Student: The target is spindle and kinetochore-associated protein 2 isoform X1, from Syngnathinae.

Target sequence: METIVEKLEVMFSKSEAQLDYIENRLKLELINHTAENGCFSEENPVMMLDRLRAVKAKHKVLFSQMSEIAAAQNECMFSIRNKVNGVIPLMQHFQQTGVEVFTRHVDFTKIMISPSRNLPCCDRTISCKFNQFP

Starting binder: MKELLQEFIGNLEEMAELGKEAIESNGGDPDSEIMQAIRDFLYDMVELLEMIIDNNDDIDDDDKAELRRKKRRIEQILDSM

Computed backbone of the complex, before any changes:
């Protein structure tokens, strides 16, 4: 599943190409204007190119930050998946041994003193009468 | 130029929509550092777009009006972020 940050990263990559095209067109227009008009144009093409270069610099920084965040999100998702995968075998193990615990539950009501593992009490009683198998 | 600007604006609008979606996914909190930086960047691009539209003689008035309309739509998205 592609994250929103990854989608934004793709759009930033497309923007880089578009900004390059716009810059080249403005440079060409500036050259053509200068050649035809002897530098009549005041500062608009120069200002647009300066503004564009500032935007490209900011774009580069953001693109780097977005890439870093996307990589961090992917690493986080990988770590979560590994933890979930580790929990699944434990859940299956507890489900397999849950029949044994239920059998010992009958004994528990009679003698609750000996097994230390049975001491963690549910104060709520076994309303959880733990259906350990689906 | 016209087609280049139309592609550029379309990309900007999509970026703005994704940024808004990111904020909504984060419980409506727009204050993350990266989301604010993206929002500020998109405003800068919108201002650059306006300068280019206003100073481009190759684009007729009807096409400029359409580009400005799309620019305003992007601004509305950014303002709602």
């Amino acid at each position: 599943m592609e994250t929103i940050v990854e989608k934004l990263e793709v759009m930033f990559s497309k923007s880089e190409a578009q900004l390059d095209y716009i810059e080249n067109r403005l440079k060409l227009e500036l050259i053509n204007h200068t050649a035809e008009n002897g530098c009549f144009s005041e500062e608009n093409p120069v200002m647009m190119l300066d503004r564009l270069r500032a935007v490209k610099a900011k774009h580069k920084v953001l693109f780097s930050q977005m890439s870093e965040i996307a990589a961090a999100q992917n690493e986080c998702m990988f770590s979560i998946r590994n933890k979930v995968n580790g929990v699944i075998p434990l859940m299956q193990h507890f489900q397999q041994t849950g029949v044994e615990v239920f059998t010992r539950h009958v004994d528990f009501t009679k003698i609750m003193i000996s097994p230390s593992r049975n001491l963690p009490c549910c104060d709520r009683t076994i309303s959880c009468k733990f259906n350990q198998f689906p | 130029m016209k087609e280049l600007l139309q592609e550029f604006i379309g990309n900007l609008e999509e970026m703005a929509e994704l940024g808004k979606e990111a904020i909504e996914s984060n419980g409506g909190d727009p204050d993350s550092e990266i989301m604010q930086a993206i929002r500020d960047f998109l405003y800068d691009m919108v201002e650059l777009l306006e300068m280019i539209i206003d100073n481009n003689d190759d684009i007729d008035d009807d096409d400029k009006a359409e580009l400005r309309r799309k620019k305003r739509r992007i601004e509305q998205i950014l303002d709602s972020m």

Tutor: All the structures and binding outcomes here are computed predictions, and none has been measured.

Student: What does E47Q do to the starting binder?

Tutor: The calculation is indifferent to it. The edit removes a negative charge from the binder's second helix, but neither version settles into a reliable pose, so there are no contacts to compare. The start remains the incumbent.

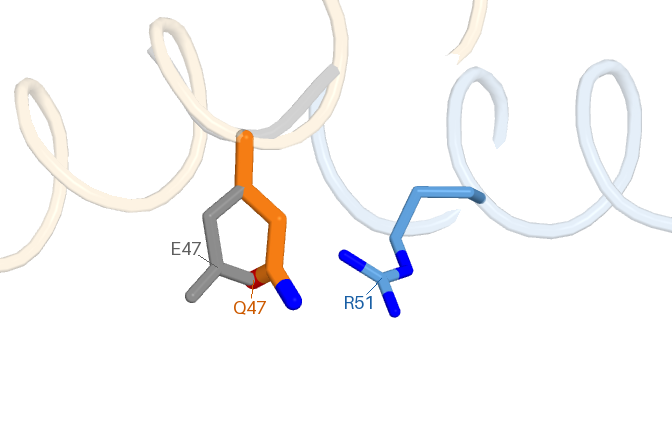
E47Q near target R51, with the old side chain in gray, the new one in orange and target residues in blue. Throughout, dashed lines are the polar contacts of just the one model drawn; the text goes by what most predictions agree on, which may be fewer bonds.

Student: What about G28S, in a binder loop?

Tutor: It is expected to help, and becomes the incumbent. The binder now has a credible pose, although its S28 makes no lasting contact with the target. Serine is less flexible than glycine and may steady the loop, but the contacts don't explain the gain.

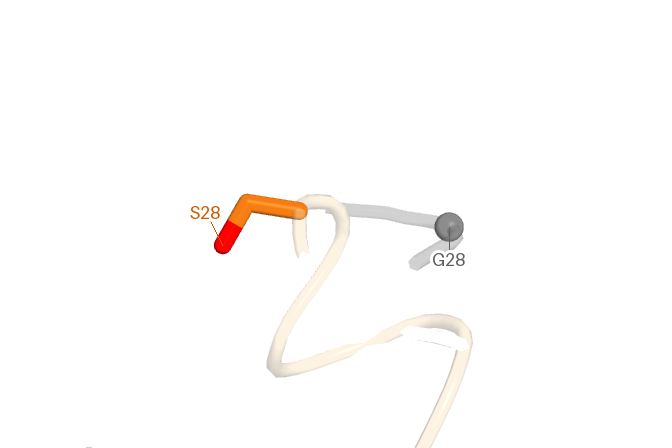
G28S, with the old binder laid onto the new pose and no target residue close enough to draw.

Student: And N26M+N55Q?

Tutor: That variant is disfavored by the calculation, so both asparagines stay. In the incumbent, loop residue N26 grazes target F133, while N55 on the second helix rests against target N44 and M48. With the longer side chains the pose becomes uncertain, and either edit could be responsible.

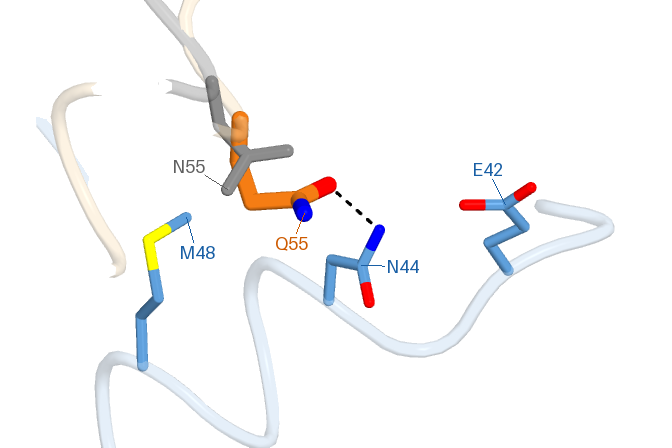
N55Q with target E42, N44 and M48.

Student: How does F8L+M15L fare, on the first helix?

Tutor: It is much less likely to bind, by the model, and is dropped. Binder F8 lies against target L19 and I22, and binder M15 against target M11 and F12. With leucine at both sites, no dependable pose remains. Leucine is also hydrophobic, so shape or reach may matter at one site or both.

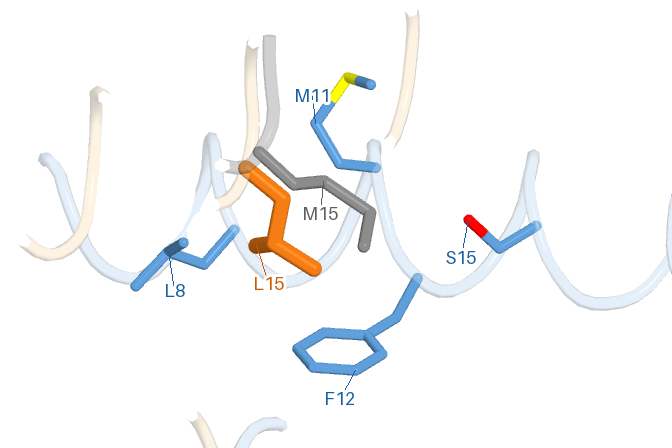
M15L with target L8, M11, F12 and S15.

Student: What happens with F41L, on the second helix?

Tutor: The calculation favors it, making this the incumbent. Leucine touches the same target residues as phenylalanine: F12, K58, H59 and L62. Nearby, binder A37 reaches target L62, and binder M45 trades target L19 for H59, though binder N11 loses a hydrogen bond to target S15. The smaller hydrophobic side chain may let the helix sit more snugly.

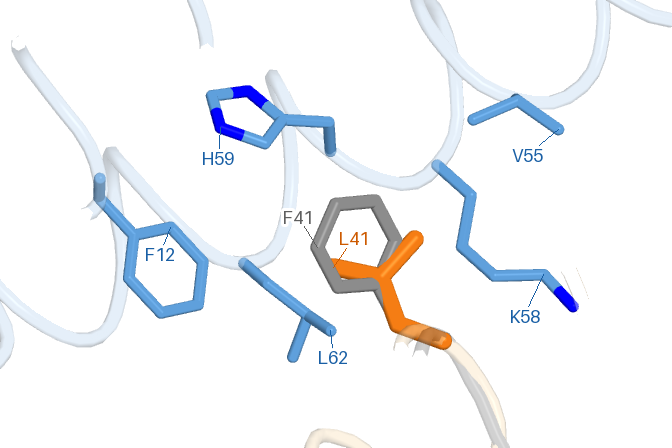
F41L with target F12, V55, K58, H59 and L62.

Student: Then A37I, one turn away?

Tutor: It is expected to hurt badly, so alanine stays. Binder A37 sits against target L62, and with isoleucine the model can no longer place the binder with confidence. Isoleucine branches right beside the backbone, which may crowd this close contact.

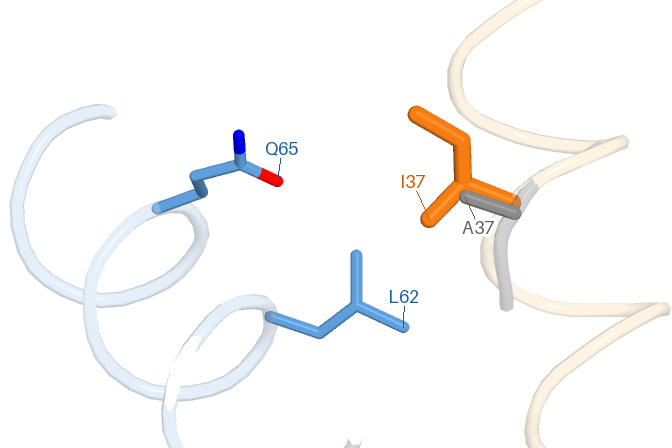
A37I near target L62 and Q65, with the variant laid onto the earlier design's pose.

Student: What about E7Q+L48I?

Tutor: By the model, this variant is less likely to bind, and the incumbent stands. Binder position 7 goes from brushing target Q18 to making a backbone hydrogen bond with it. Binder L48 covers target R51, L52 and V55, whereas isoleucine misses V55. That lost hydrophobic contact is a plausible cost, though the edits aren't separated.

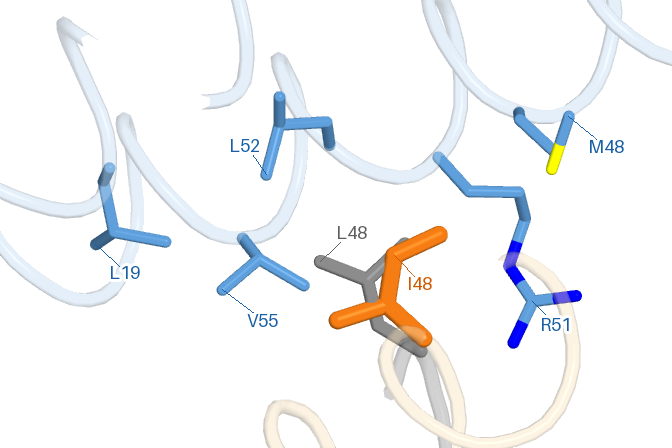
L48I with target L19, M48, R51, L52 and V55.

Student: And L41A?

Tutor: It is strongly disfavored, and leucine is kept. Alanine still touches target K58 but falls short of F12, H59 and L62. Binder I38 picks up target F12, apparently without making up the loss. Alongside F41L, this suggests a pocket that needs filling, with leucine the best fit of the three.

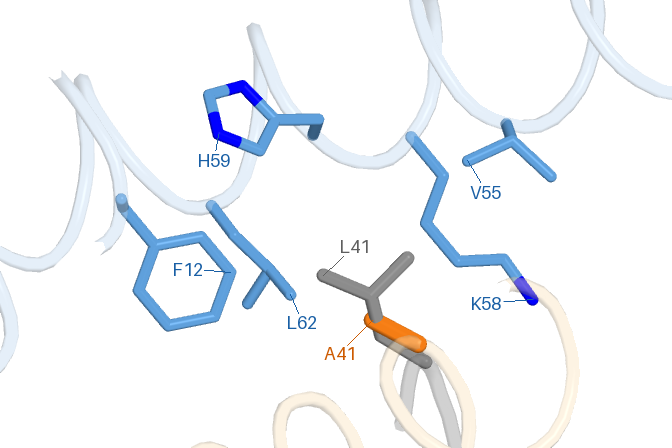
L41A with target F12, V55, K58, H59 and L62.

Student: How about D29G, in the loop between the helices?

Tutor: This variant is more likely to bind, by the model, and takes over as incumbent. The aspartate has no persistent target contact, and glycine only skims target V5. The larger change is next door, where binder P30 now nestles against target V5, L8 and M66, while binder A22 loses target I4. Glycine probably lets the loop bend to present proline to that hydrophobic patch.

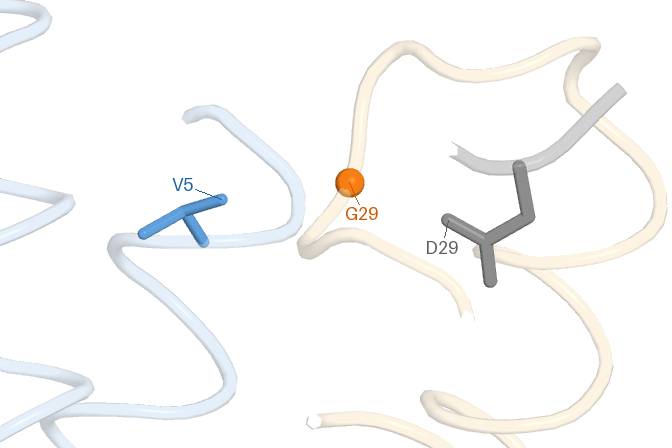
D29G near target V5, with the old binder laid onto the new pose.

Student: What does E7P+F8L do?

Tutor: The pair is expected to help, and both edits enter the incumbent. Proline lacks the backbone hydrogen bond that binder E7 now makes with target Q18. Binder L8 keeps the phenylalanine's contacts with target S15, Q18 and I22, but not L19, which binder M45 takes up in place of target H59. Binder E3 and D58 gain salt bridges to target R25, perhaps because the start of the helix is repositioned. Neither edit can take the credit alone.

Student: Does that tell us anything about F8L+M15L?

Tutor: It casts suspicion on M15L, but the rest of the binder has changed since then, so that is only an inference.

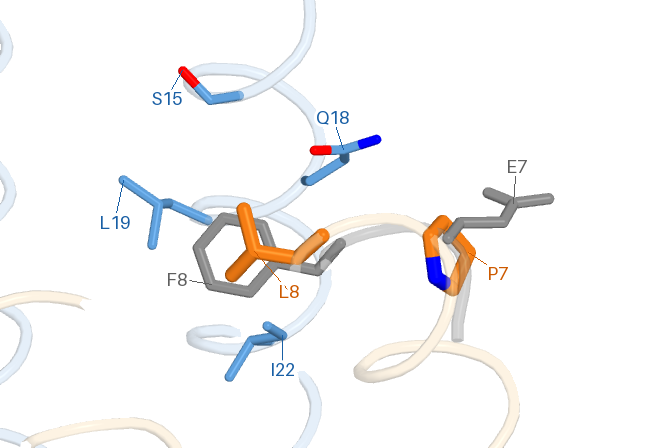
E7P+F8L with target S15, Q18, L19 and I22.

Student: What about I34V+I52A, on the second helix?

Tutor: The calculation disfavors it heavily, and neither edit is kept. Binder I34 lightly touches target L62, Q65, M66 and I69, while valine rests on I69 alone. Binder I52 presses against target M48, which alanine hardly reaches. Other contacts slip too, including binder L48 with target R51. Trimming both ends of the helix may loosen it, despite a new backbone hydrogen bond from binder S28 to target Q73.

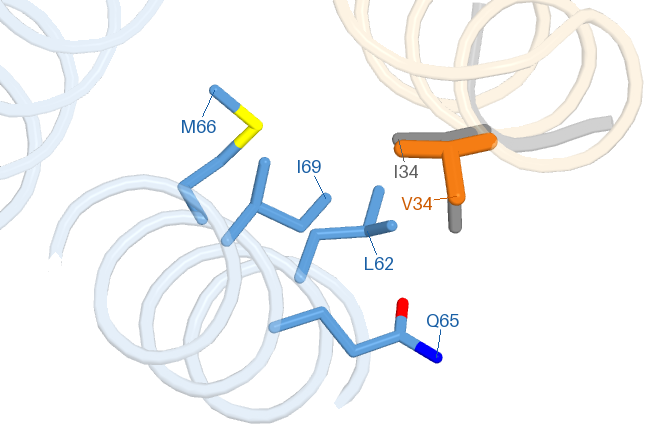
I34V with target L62, Q65, M66 and I69.

Student: And N11E+D31S?

Tutor: It is far less likely to bind, by the model, so it is set aside. Binder N11 lies against target M11 and hydrogen-bonds to that residue's backbone and to target Q18. Glutamate holds no stable contact, and the pose shifts. Binder loop position 31 has no regular contact either way. That points toward N11E, without isolating it.

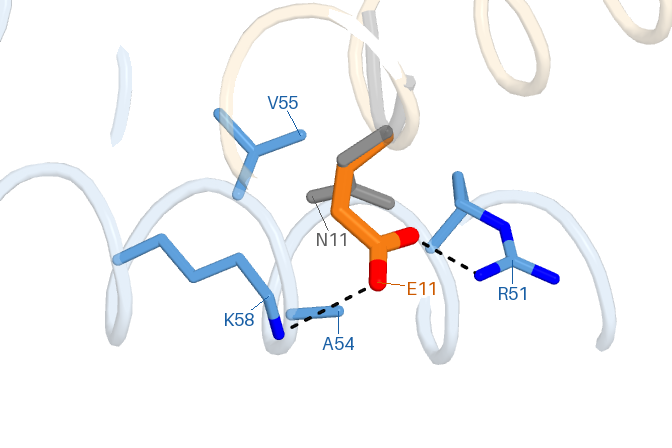
N11E with target R51, A54, V55 and K58, with the old binder laid onto the new pose.

Student: What does N11L do by itself?

Tutor: It is expected to hurt severely, and asparagine stays. Leucine lies against target S15, Q18 and L19, but its side chain cannot hydrogen-bond. Contacts along the first helix rearrange, with binder L4 losing target Y21 and gaining L26. Asparagine's short amide, which both donates and accepts hydrogen bonds, probably holds the helix in register in a way that neither leucine nor glutamate can.

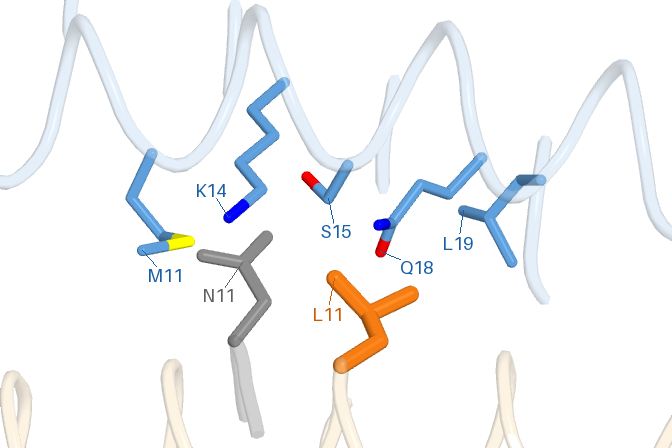
N11L with target M11, K14, S15, Q18 and L19.

Student: How does E14V fare, a turn further along?

Tutor: The model sees little difference, so the incumbent is unchanged. Glutamate and valine both lean on target M11, which suggests that this contact relies on side-chain carbons and not on charge.

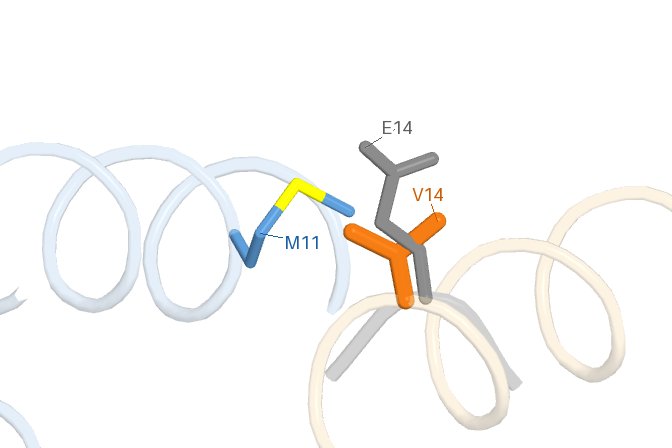
E14V with target M11.

Student: And D44E, on the second helix?

Tutor: It is expected neither to help nor to hurt, and isn't adopted. Both acids form a salt bridge with target K58, and the longer glutamate also lies along it. Binder L8 gains target L19 and binder M45 gains target H59, but binder E47 loses its salt bridge to target R51. These changes may cancel out.

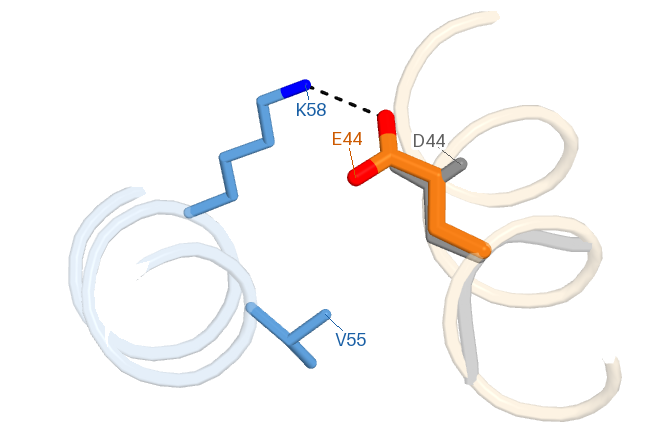
D44E with target V55 and K58.

Student: What about E47D+L48E?

Tutor: This pair is sharply disfavored and is discarded. The shorter aspartate loses the salt bridge from binder E47 to target R51. Binder E48 forms its own bridge to R51 and still touches target L52, but loses V55. The E47 bridge also disappears with D44E at no net cost, so putting a charge on a hydrophobic patch seems the likelier problem. The variant containing L48I misses V55 too, though neither tests position 48 alone.

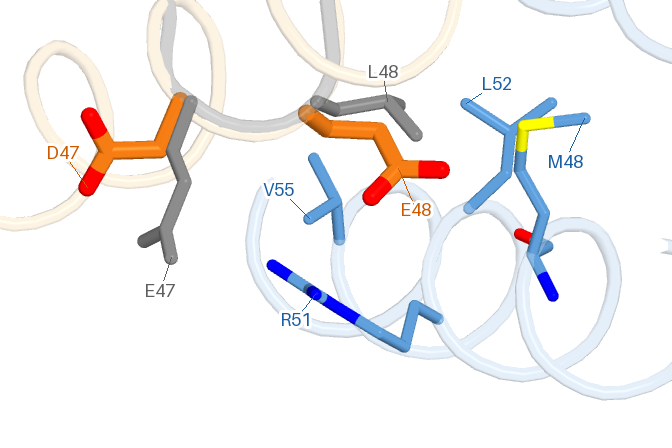
E47D+L48E with target M48, R51, L52 and V55.

Student: What happens with L4E, on the first helix?

Tutor: It is about as likely to bind, by the model, and leucine stays. Binder L4 covers target Y21, I22 and R25. Glutamate keeps only R25 and forms a salt bridge with it, while binder E3 loses its own. The bridge in effect changes hands, and this site seems to tolerate less hydrophobic packing.

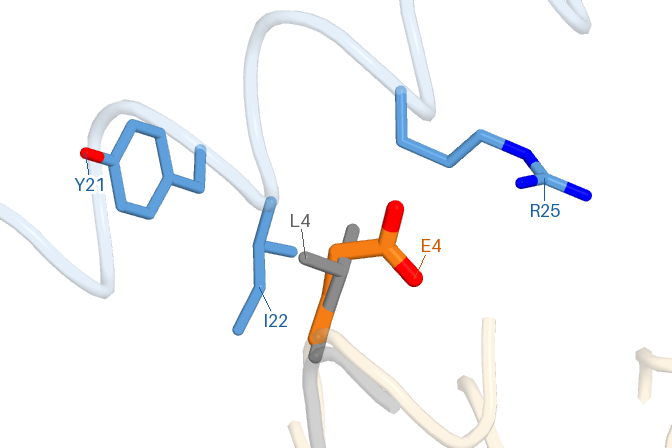
L4E with target Y21, I22 and R25.

Student: And I34K?

Tutor: The calculation has no real preference, so the incumbent holds. Lysine lies against target Q65 in place of isoleucine's glancing contacts. The site seems permissive, which hints that I52A is the costly part of I34V+I52A, although valine could behave differently from lysine.

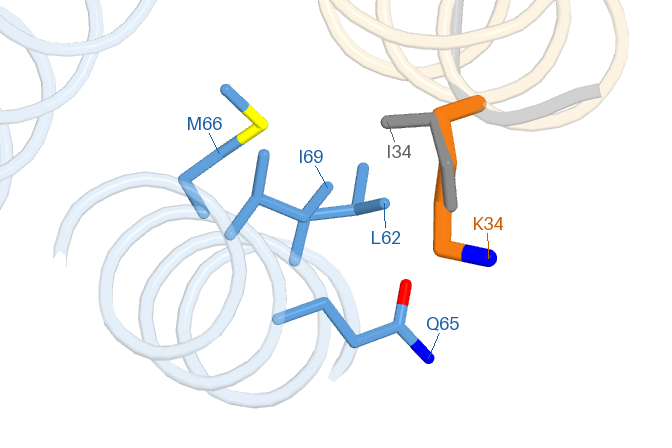
I34K with target L62, Q65, M66 and I69.

Student: What about A37E?

Tutor: No appreciable change is expected, and alanine is retained. Glutamate still touches target L62, while binder I38 gains target M66 and binder M45 gains target H59. Size alone therefore seems not to explain A37I. Glutamate is unbranched near the backbone and may swing its charge toward solvent, though the binder's background also differs between these variants.

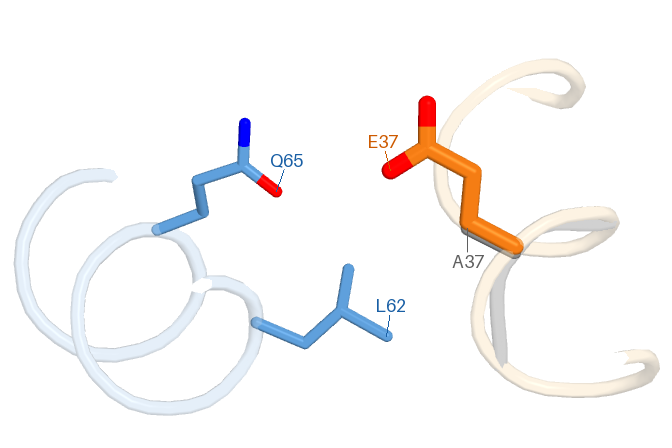
A37E with target L62 and Q65.

Student: Which design comes out best overall?

Tutor: The incumbent carrying E7P+F8L+G28S+D29G+F41L. It is far more likely to bind than the start, by the model, and its predicted interface is confident.

Final binder: MKELLQPLIGNLEEMAELGKEAIESNGSGPDSEIMQAIRDLLYDMVELLEMIIDNNDDIDDDDKAELRRKKRRIEQILDSM

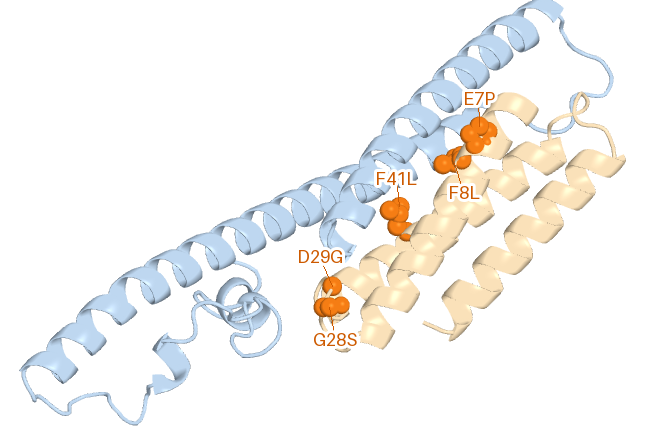
The final complex, with the target in pale blue, the binder in pale orange and side chains that differ from the start as orange spheres.

Student: So what does this target want from a binder?

Tutor: The predictions favor two helices laying hydrophobic side chains along the target's helices, with one well-placed polar anchor. The clearest preferences are leucine at binder position 41, among target F12, K58, H59 and L62, and asparagine at 11, hydrogen-bonding to target Q18 and the M11 backbone. In the loop they favor serine at 28 and glycine at 29, with binder P30 against target V5, L8 and M66.

Paired edits give weaker support for binder M15 on target M11 and F12, binder L48 on target L52 and V55, and binder I52 on target M48. Binder P7 and L8 are favored together. Acidic side chains meet target R25, R51 and K58, but an individual salt bridge can move or be traded away. Binder positions 4, 14 and 34 tolerate the substitutions tried, as 44 does a longer acid.

The predictions argue against shrinking position 41 to alanine, giving up the hydrogen bonds at 11, or branching close to the backbone at 37. More tentatively, they favor keeping charge away from 48 and hydrophobic bulk at 52.